# Minibinder design review: a bacterial DUF4303 domain-containing protein

The target is a bacterial DUF4303 domain-containing protein.

Target sequence: MKLKVDLEMVKAIENATRNAYKSLFSKYKESFYYCSLITDGGAHCPILSAWSYEALERMSLNEKDPIDAKYYLKWSYADSPYFAYGEEYFGEVKEIFNRIPMSLTNDEEYMNEYEIRLNSMEKAIANLDKEGLFGVGNQRLNIVINAEVMPPDYSNTERALRLNPREALNEWLEEIAEEE

Starting binder sequence: MASLEELEELAEEFFSLYSNLPKRDRKKIFRDARDHIGDDDAFLFFFRLFARLWLRYLARRRRRRR

Structure prediction before any mutation:
């Protein structure tokens, strides 16, 4: 296997993520440009977020300086009105992740499980991309997908590069990506 | 008034110091926080607040450096 994954975990994340994004895209007929699964430094159950240009415009108007706000909100998945969308679909994912409480692992066990969890998140969203969830052809070039960790490090950029056509990533790489 | 400004300055100082920690130490906050924040909603609130501040900080720094 090229990247170590847990196949049960991959399937559970796929199902939860598919249901959540299908619900989001159905409810909000908007121009989405960013869709991400995010976990924290403890590699806990991922959270889904997204941005559309319509949501970015709307949220920026609530800031002190709306022009500046478009810049600092654009890739901030935590500021999105869609942060944690579809959390109700992630029950099975929580159960699988909770089988190994990360606070109880030693450093070697922690790093191994952390890698498996991040790799499984990446594999899941890649499989959904192959299903056409994020558009096909030229439409796919308008959206960035990723599997991310907070706090960010260069591994977020490495996953973005694997998950996206390079042409889709130009702005993300310039504006927010972690550098080596 | 001044207290809001002080909080913003403290947040910038915090993230500057935090970003210089070894990767293992930076992750430890979240490994440890899950044990202290047993409620799922409370943990999500902590995560969102931390992420919001950090991502805004990074975006502003990237813009200023260009």
């Amino acid at each position: 296997m090229k990247l170590k994954v847990d196949l049960e975990m991959v399937k559970a994340i796929e199902n939860a993520t598919r249901n959540a994004y299908k619900s989001l895209f159905s409810k909000y007929k908007e121009s989405f440009y960013y869709c991400s699964l995010i976990t924290d430094g403890g590699a806990h159950c991922p959270i889904l977020s997204a941005w559309s240009y319509e949501a970015l415009e709307r949220m920026s108007l609530n800031e002190k300086d709306p022009i500046d706000a478009k810049y600092y909100l654009k890739w901030s998945y935590a500021d999105s009105p869609y942060f944690a969308y579809g959390e109700e679909y992630f029950g099975e994912v929580k159960e699988i992740f909770n089988r190994i409480p990360m606070s109880l692992t030693n450093d070697e066990e922690y790093m191994n499980e952390y890698e498996i969890r991040l790799n499984s998140m990446e594999k899941a969203i890649a499989n959904l991309d192959k299903e056409g969830l994020f558009g096909v052809g030229n439409q796919r070039l308008n959206i960035v997908i990723n599997a991310e960790v907070m706090p960010p490090d260069y591994s977020n950029t490495e996953r973005a590069l694997r998950l996206n056509p390079r042409e889709a990533l130009n702005e993300w790489l310039e504006e927010i990506a972690e550098e080596e | 008034m001044a207290s809001l400004e002080e909080l913003e300055e403290l947040a910038e100082e915090f993230f500057s110091l935090y970003s210089n920690l070894p990767k293992r130490d930076r992750k430890k906050i979240f490994r440890d926080a899950r044990d202290h924040i047993g409620d799922d909603d409370a943990f999500l609130f902590f995560f969102r607040l931390f992420a919001r501040l950090w991502l805004r900080y990074l975006a502003r720094r990237r813009r200023r450096r260009r």

All structures and binding outcomes described here were computed, and none was measured.

## Helix 3 beside the target's Ser76 to Asp79

The first variant changed the binder's Arg52 to Ile and Leu55 to Asp, and predicted binding improved. Position 52 exchanged a salt bridge with target Asp79 for packing against Ala78. Position 55 gave up packing against the target's Ser76, Tyr77 and Met150 for a hydrogen bond to Ser76, despite the like charge of Asp79 nearby. Neither replacement could be credited alone. Both entered the template, the best design so far and the basis for further variants.

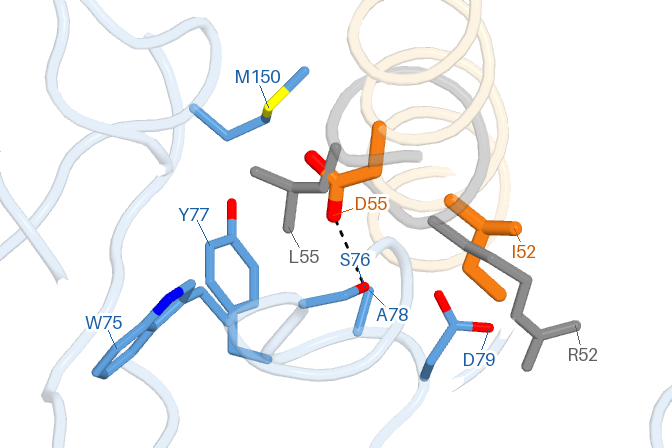
Arg52 to Ile and Leu55 to Asp, with old side chains in gray, new ones in orange and target residues, including Ser76, Ala78 and Asp79, in blue. Only one of the repeated predictions is pictured each time, with dashes for its possible hydrogen bonds; the text goes by what most predictions agree on, which may be fewer bonds.

## The middle of helix 2 and position 55

Changing Phe30 to Met, in the binder's helix 2, greatly reduced predicted binding. The ring had rested against the target's Asp40, Gly41, Met150 and Pro151. Methionine reached only Asp40 and Met150, and binder Trp54 lost touch with target Met150. A flexible chain probably could not span both target loops as the broad ring did.

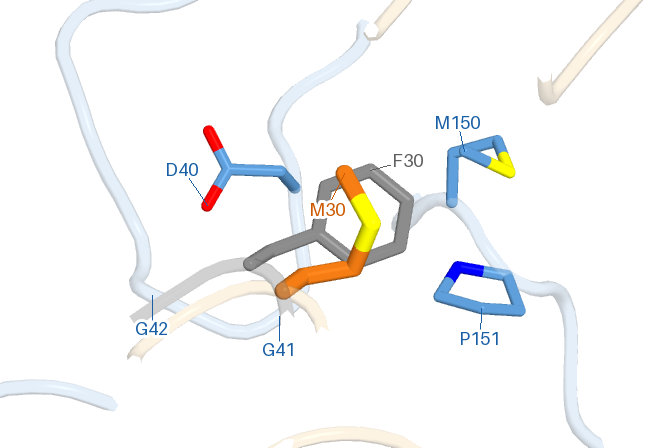
Phe30 to Met, with target Asp40, Gly41, Met150 and Pro151.

A variant combining Lys27 to Met with Phe30 to Asn was predicted to bind far worse. Lys27 had lain against target Gly41 and Tyr114, adjoining the patch covered by Phe30. The variant could not be placed reliably on the target, so its contacts and each replacement's share of the loss remained unknown.

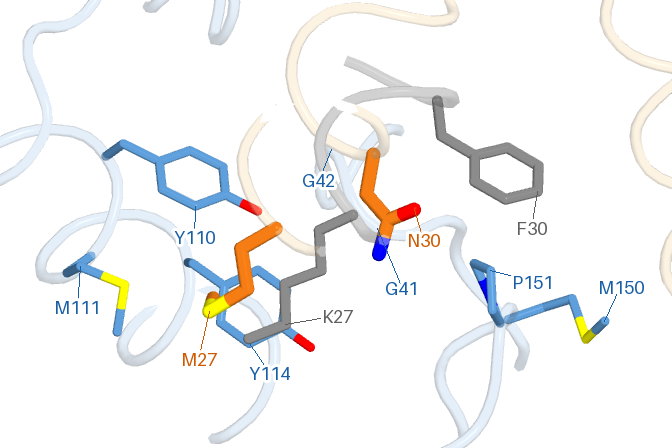
Lys27 to Met and Phe30 to Asn, near target Gly41, Tyr114 and Pro151.

On helix 3, Asp55 to His left predicted binding essentially unchanged. Histidine kept the hydrogen bond to target Ser76, added packing against Ser76 and Tyr77, and removed the like charge beside Asp79. These apparent gains brought no clear advantage, and the template kept Asp55.

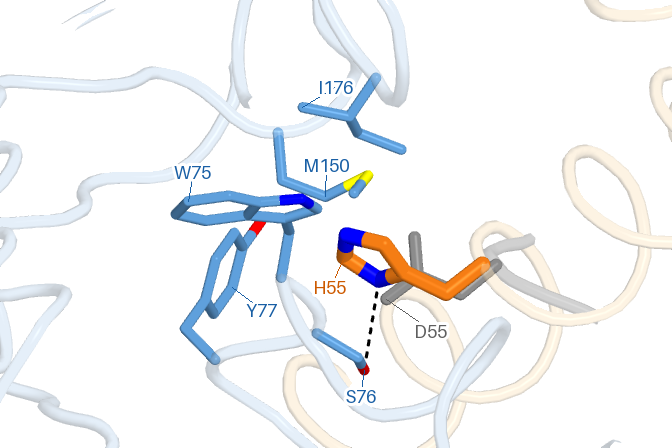
Asp55 to His, beside target Ser76 and Tyr77.

With Phe30 to Val, predicted affinity fell sharply. The short, branched side chain retained target Asp40, Met150 and Pro151 but missed Gly41. Its binder neighbours shifted too: Lys27 left target Tyr114 and formed a salt bridge with Asp153, while Arg31 touched target Gly42 and lost its hydrogen bonds to the Met102 and Thr105 backbone. Hydrophobicity alone seemed insufficient here.

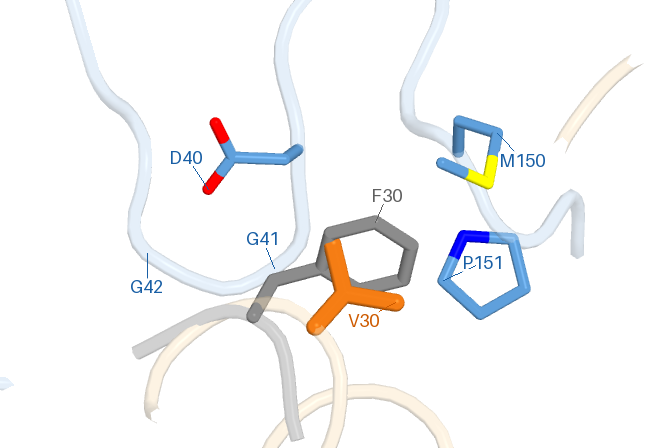
Phe30 to Val, with target Asp40, Gly41, Met150 and Pro151.

Phe30 to Ser also underperformed badly in silico. Of the ring's target partners, the small, polar serine touched only Gly41. Binder Lys27 lost its own contact with that glycine, and Arg31 again lost its backbone hydrogen bonds. New packing between binder Leu44 and target Ile47 did not compensate.

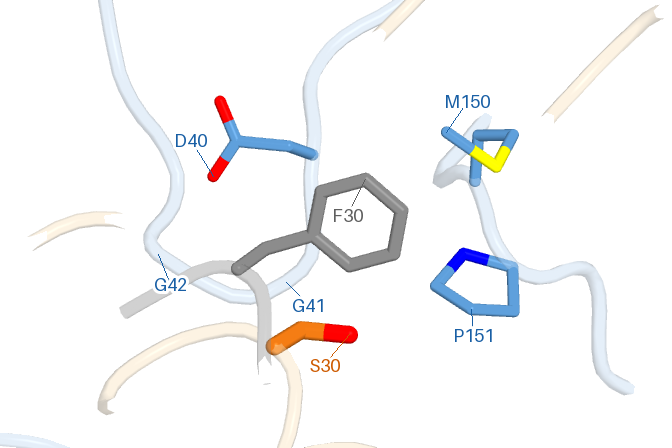
Phe30 to Ser, with target Gly41, Met150 and Pro151.

## The first half of helix 3

Replacing Arg48 with Tyr reduced predicted binding severely. Arginine had hydrogen-bonded to the backbone of target Ala78 and Ser80 while lying against Ala78 and Phe83. No dependable model of the new complex emerged, but a rigid phenol probably could not reproduce arginine's reach and multiple hydrogen-bond donors.

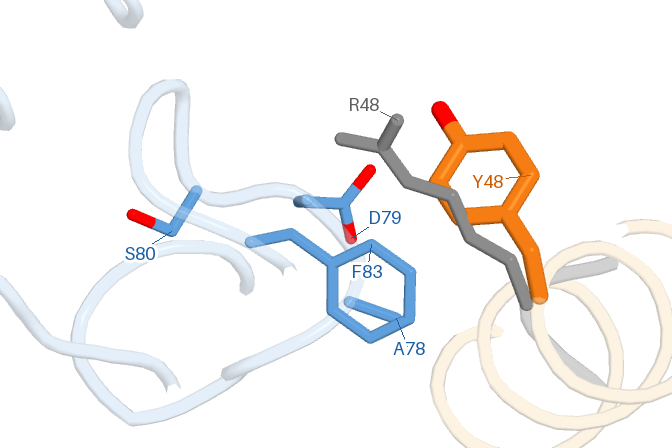
Arg48 to Tyr, near target Ala78, Ser80 and Phe83.

The Phe47 to Tyr variant was predicted to bind much worse. Phenylalanine had nestled among the target's Ile38, Thr39, Asp40, Ile47, Phe83 and Met150. Tyrosine gained a hydrogen bond to the Thr39 backbone but packed against only Asp40 and Met150. Accommodating the hydroxyl apparently drew the ring out of a largely nonpolar pocket.

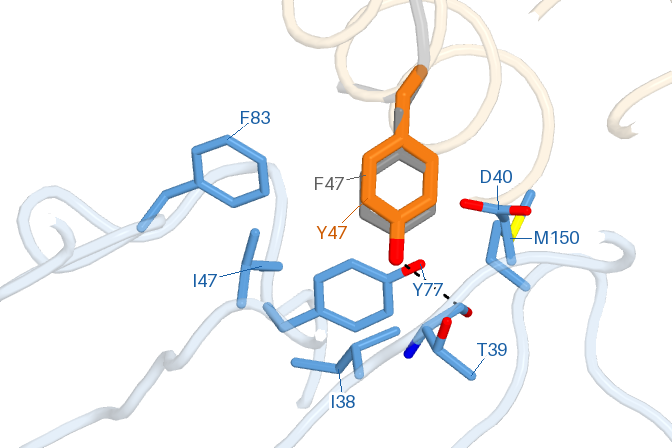
Phe47 to Tyr, among target Ile38, Thr39, Ile47 and Phe83.

When Ala51 to Phe was paired with Ile52 to Leu, predicted affinity fell steeply. Ala51 had sat against target Tyr77 and Met150, and Ile52 against target Ala78. The variant had no trustworthy placement. A ring crowding the space of a methyl group was a plausible cause, although the pair did not isolate it.

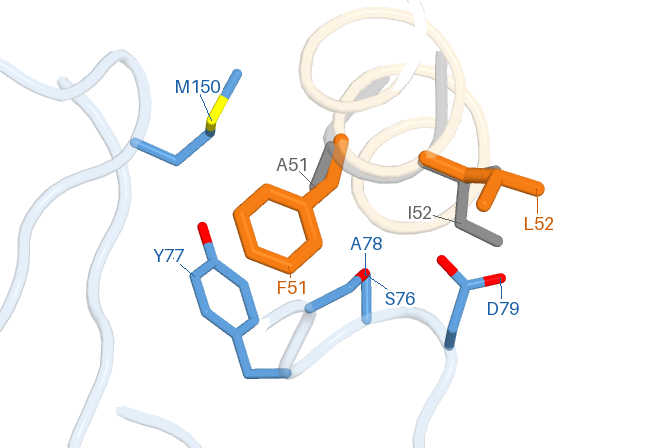
Ala51 to Phe and Ile52 to Leu, laid onto the earlier design's pose beside target Tyr77, Ala78 and Met150.

Changing the binder's Asp40 to Pro and Phe50 to Leu strongly reduced predicted binding. Proline lost the salt bridge to target Lys94 and found no stable partner, whereas leucine preserved the contact with target Met150. Binder Arg31 traded its hydrogen bonds to target Met102 and Thr105 for packing against Met102 and Ser103. The missing charge, proline's backbone constraints or the smaller side chain at 50 could each have contributed.

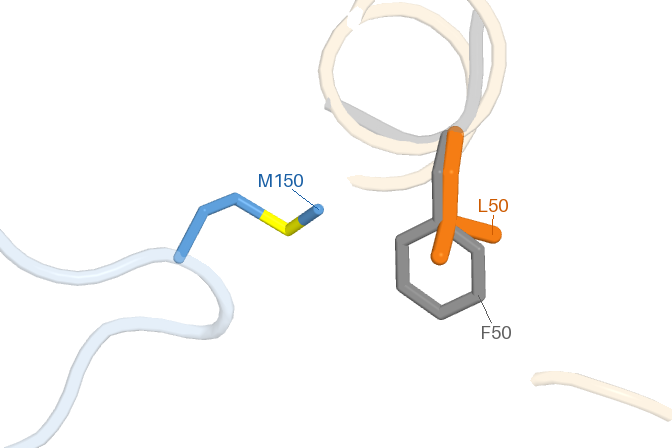
Phe50 to Leu, beside target Met150.

Ile52 to Val made little difference to predicted affinity. Valine maintained the packing against target Ala78 and also touched Asp79, suggesting that isoleucine's extra carbon was dispensable. The template retained Ile52.

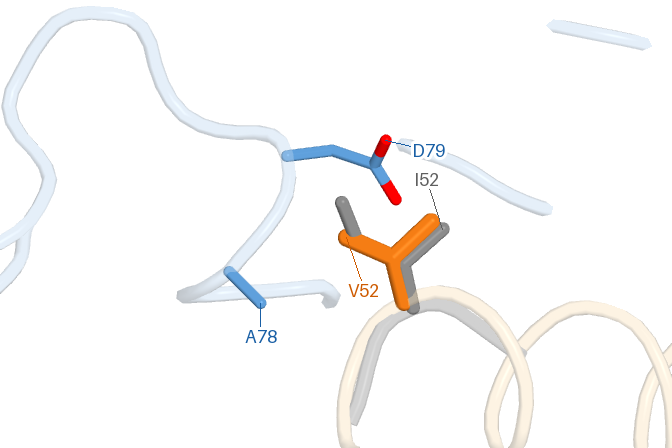
Ile52 to Val, beside target Ala78 and Asp79.

## Helix 2 between the target's Gly41 and Pro151 loops

Phe30 to His underperformed in silico by a wide margin. The smaller, more polar ring kept target Gly41 and Pro151 but lost Asp40 and Met150, and binder Arg31 no longer hydrogen-bonded to target Met102 or Thr105. Like methionine, valine and serine, histidine covered only part of the patch, which suggested that phenylalanine's size and nonpolar face mattered together.

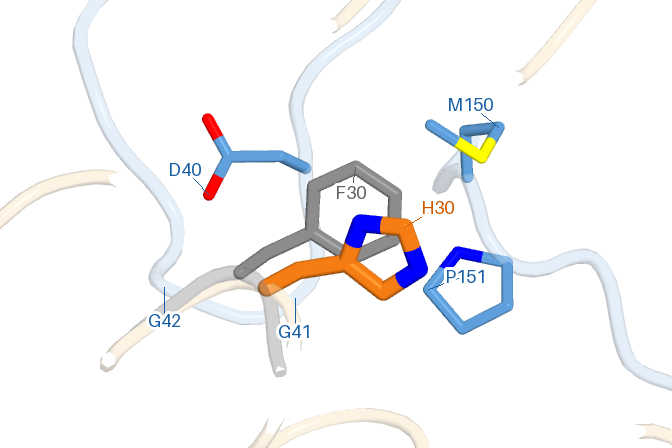
Phe30 to His, with target Asp40, Gly41, Met150 and Pro151.

## The middle and far end of helix 3

Predicted binding was about the same after Arg62 to Tyr. Arginine had hydrogen-bonded to the backbone of target Glu175 and leaned on Ile176, while tyrosine made no persistent contact. Those peripheral interactions seemed to contribute little, and the replacement was not carried forward.

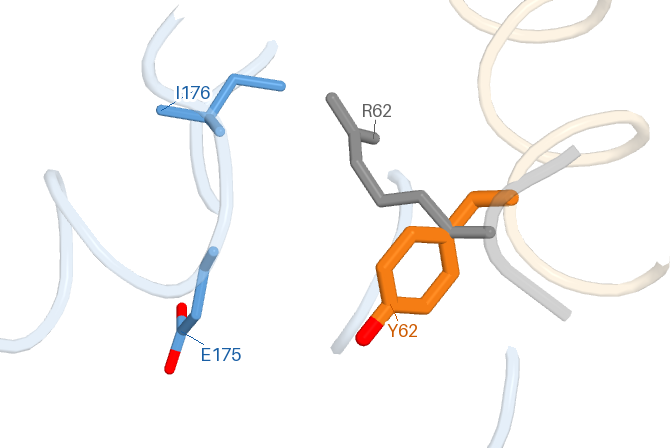
Arg62 to Tyr, near target Glu175 and Ile176.

Ala51 to Ile, made alone, caused a large fall in predicted affinity. Alanine had fitted against target Tyr77 and Met150, but with isoleucine the binder's position became uncertain. Together with the earlier phenylalanine variant, this suggested that the helix lay too close to the target here to admit a bulky side chain.

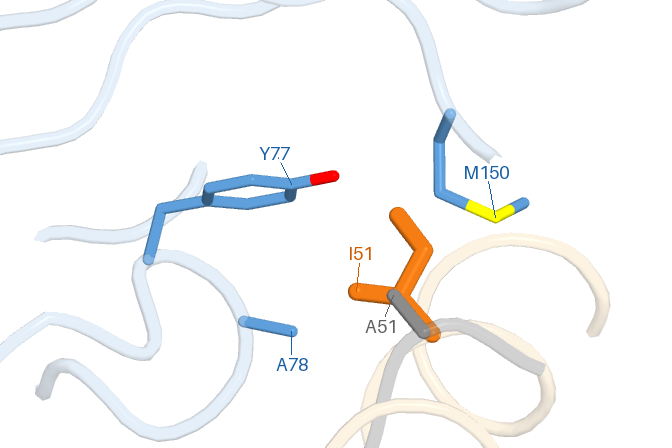
Ala51 to Ile, near target Tyr77, Ala78 and Met150.

A variant carrying Phe50 to Tyr and Asp55 to Ser was predicted to bind far worse. Tyr50 kept target Met150 and added Pro151. Ser55 hydrogen-bonded to the backbone of target Tyr72 instead of to Ser76, and removed the like charge near Asp79. These contacts did not explain the loss.

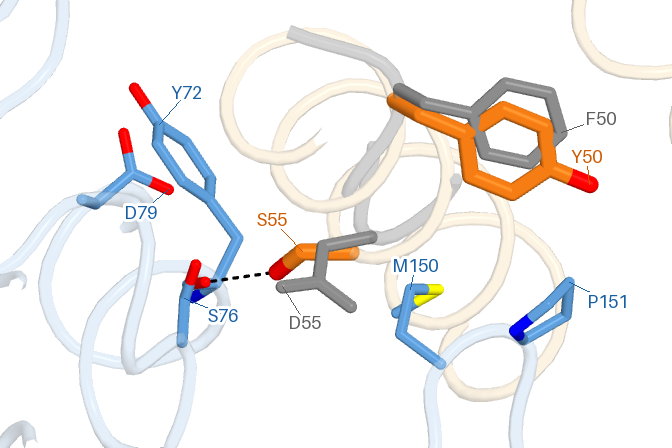
Phe50 to Tyr and Asp55 to Ser, with target Tyr72, Ser76, Met150 and Pro151.

With Trp54 to Tyr, predicted affinity rose. Tyrosine preserved tryptophan's packing against target Met150 and Pro152 and extended it to Pro151. Binder Leu58 also reached target Pro152, and binder Arg66 gained a hydrogen bond to the backbone of target Glu174. Meanwhile Asp55 lost both its bond to target Ser76 and its unfavorable closeness to Asp79. The smaller ring may have let the helix settle more snugly against the proline pair. Tyr54 joined the template.

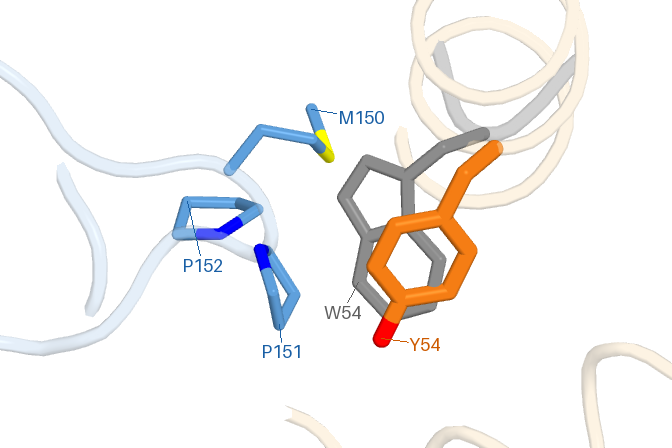
Trp54 to Tyr, beside target Met150, Pro151 and Pro152.

## The flanks at positions 31 and 55

Against this template, Arg31 to Glu with Asp55 to His left predicted binding roughly unchanged. Glu31 stayed against target Tyr110 but lost arginine's salt bridge to Asp107 and hydrogen bonds to Met102 and Thr105. Where Asp55 had only grazed the target, histidine hydrogen-bonded to its Tyr72 backbone and packed against Ser76 and Ile176. Binder Arg24 picked up target Tyr110, while binder Arg66 lost its bond to target Glu174. Gains may have offset losses, or Arg31 may have mattered less than its contacts implied. Neither replacement was kept.

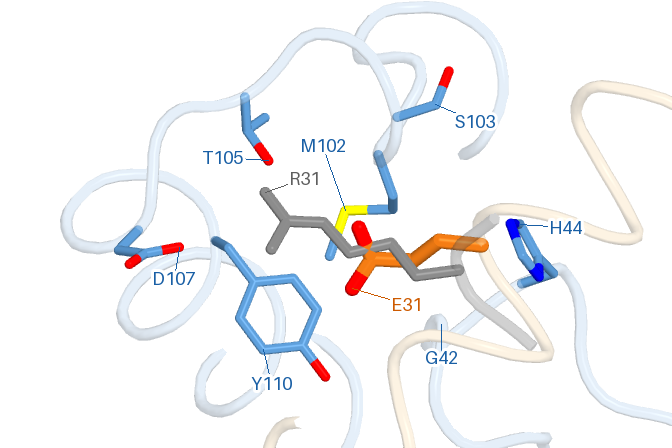
Arg31 to Glu, near target Met102, Thr105, Asp107 and Tyr110.

## The whole interface

The best design carried Arg52 to Ile, Trp54 to Tyr and Leu55 to Asp. It was predicted to bind far better than the starting binder, with a confidently modelled interface.

Final binder sequence: MASLEELEELAEEFFSLYSNLPKRDRKKIFRDARDHIGDDDAFLFFFRLFAILYDRYLARRRRRRR

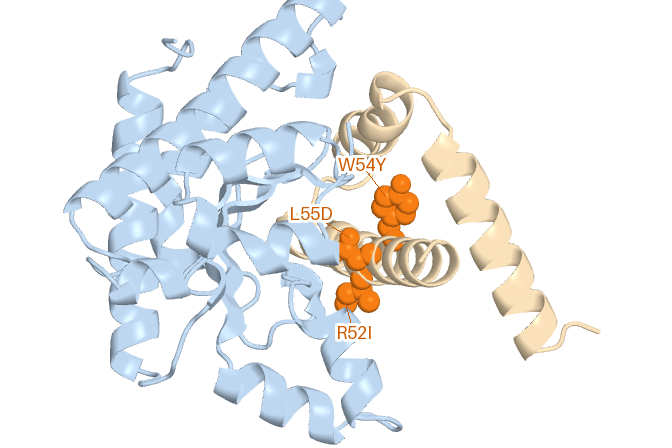
The final complex, with the target in pale blue, the binder in pale orange and side chains that differ from the start as orange spheres.

The predictions favor a closely fitted, mostly nonpolar core around the target's Met150. On the binder, that means phenylalanine at 30 to span two target loops, phenylalanine at 47 to fill the pocket, a small alanine at 51, and arginine at 48 to hydrogen-bond to the target backbone. They prefer tyrosine to tryptophan at 54, against the target's prolines. They also support keeping binder Lys27, Asp40 and Phe50, though less firmly, because these were changed only in pairs.

There is more modelled freedom at the binder's edges: isoleucine or valine at 52, aspartate or histidine at 55, and arginine or tyrosine at 62. The predictions disfavor smaller or more polar side chains at 30, a ring hydroxyl at 47, tyrosine at 48 and added bulk at 51.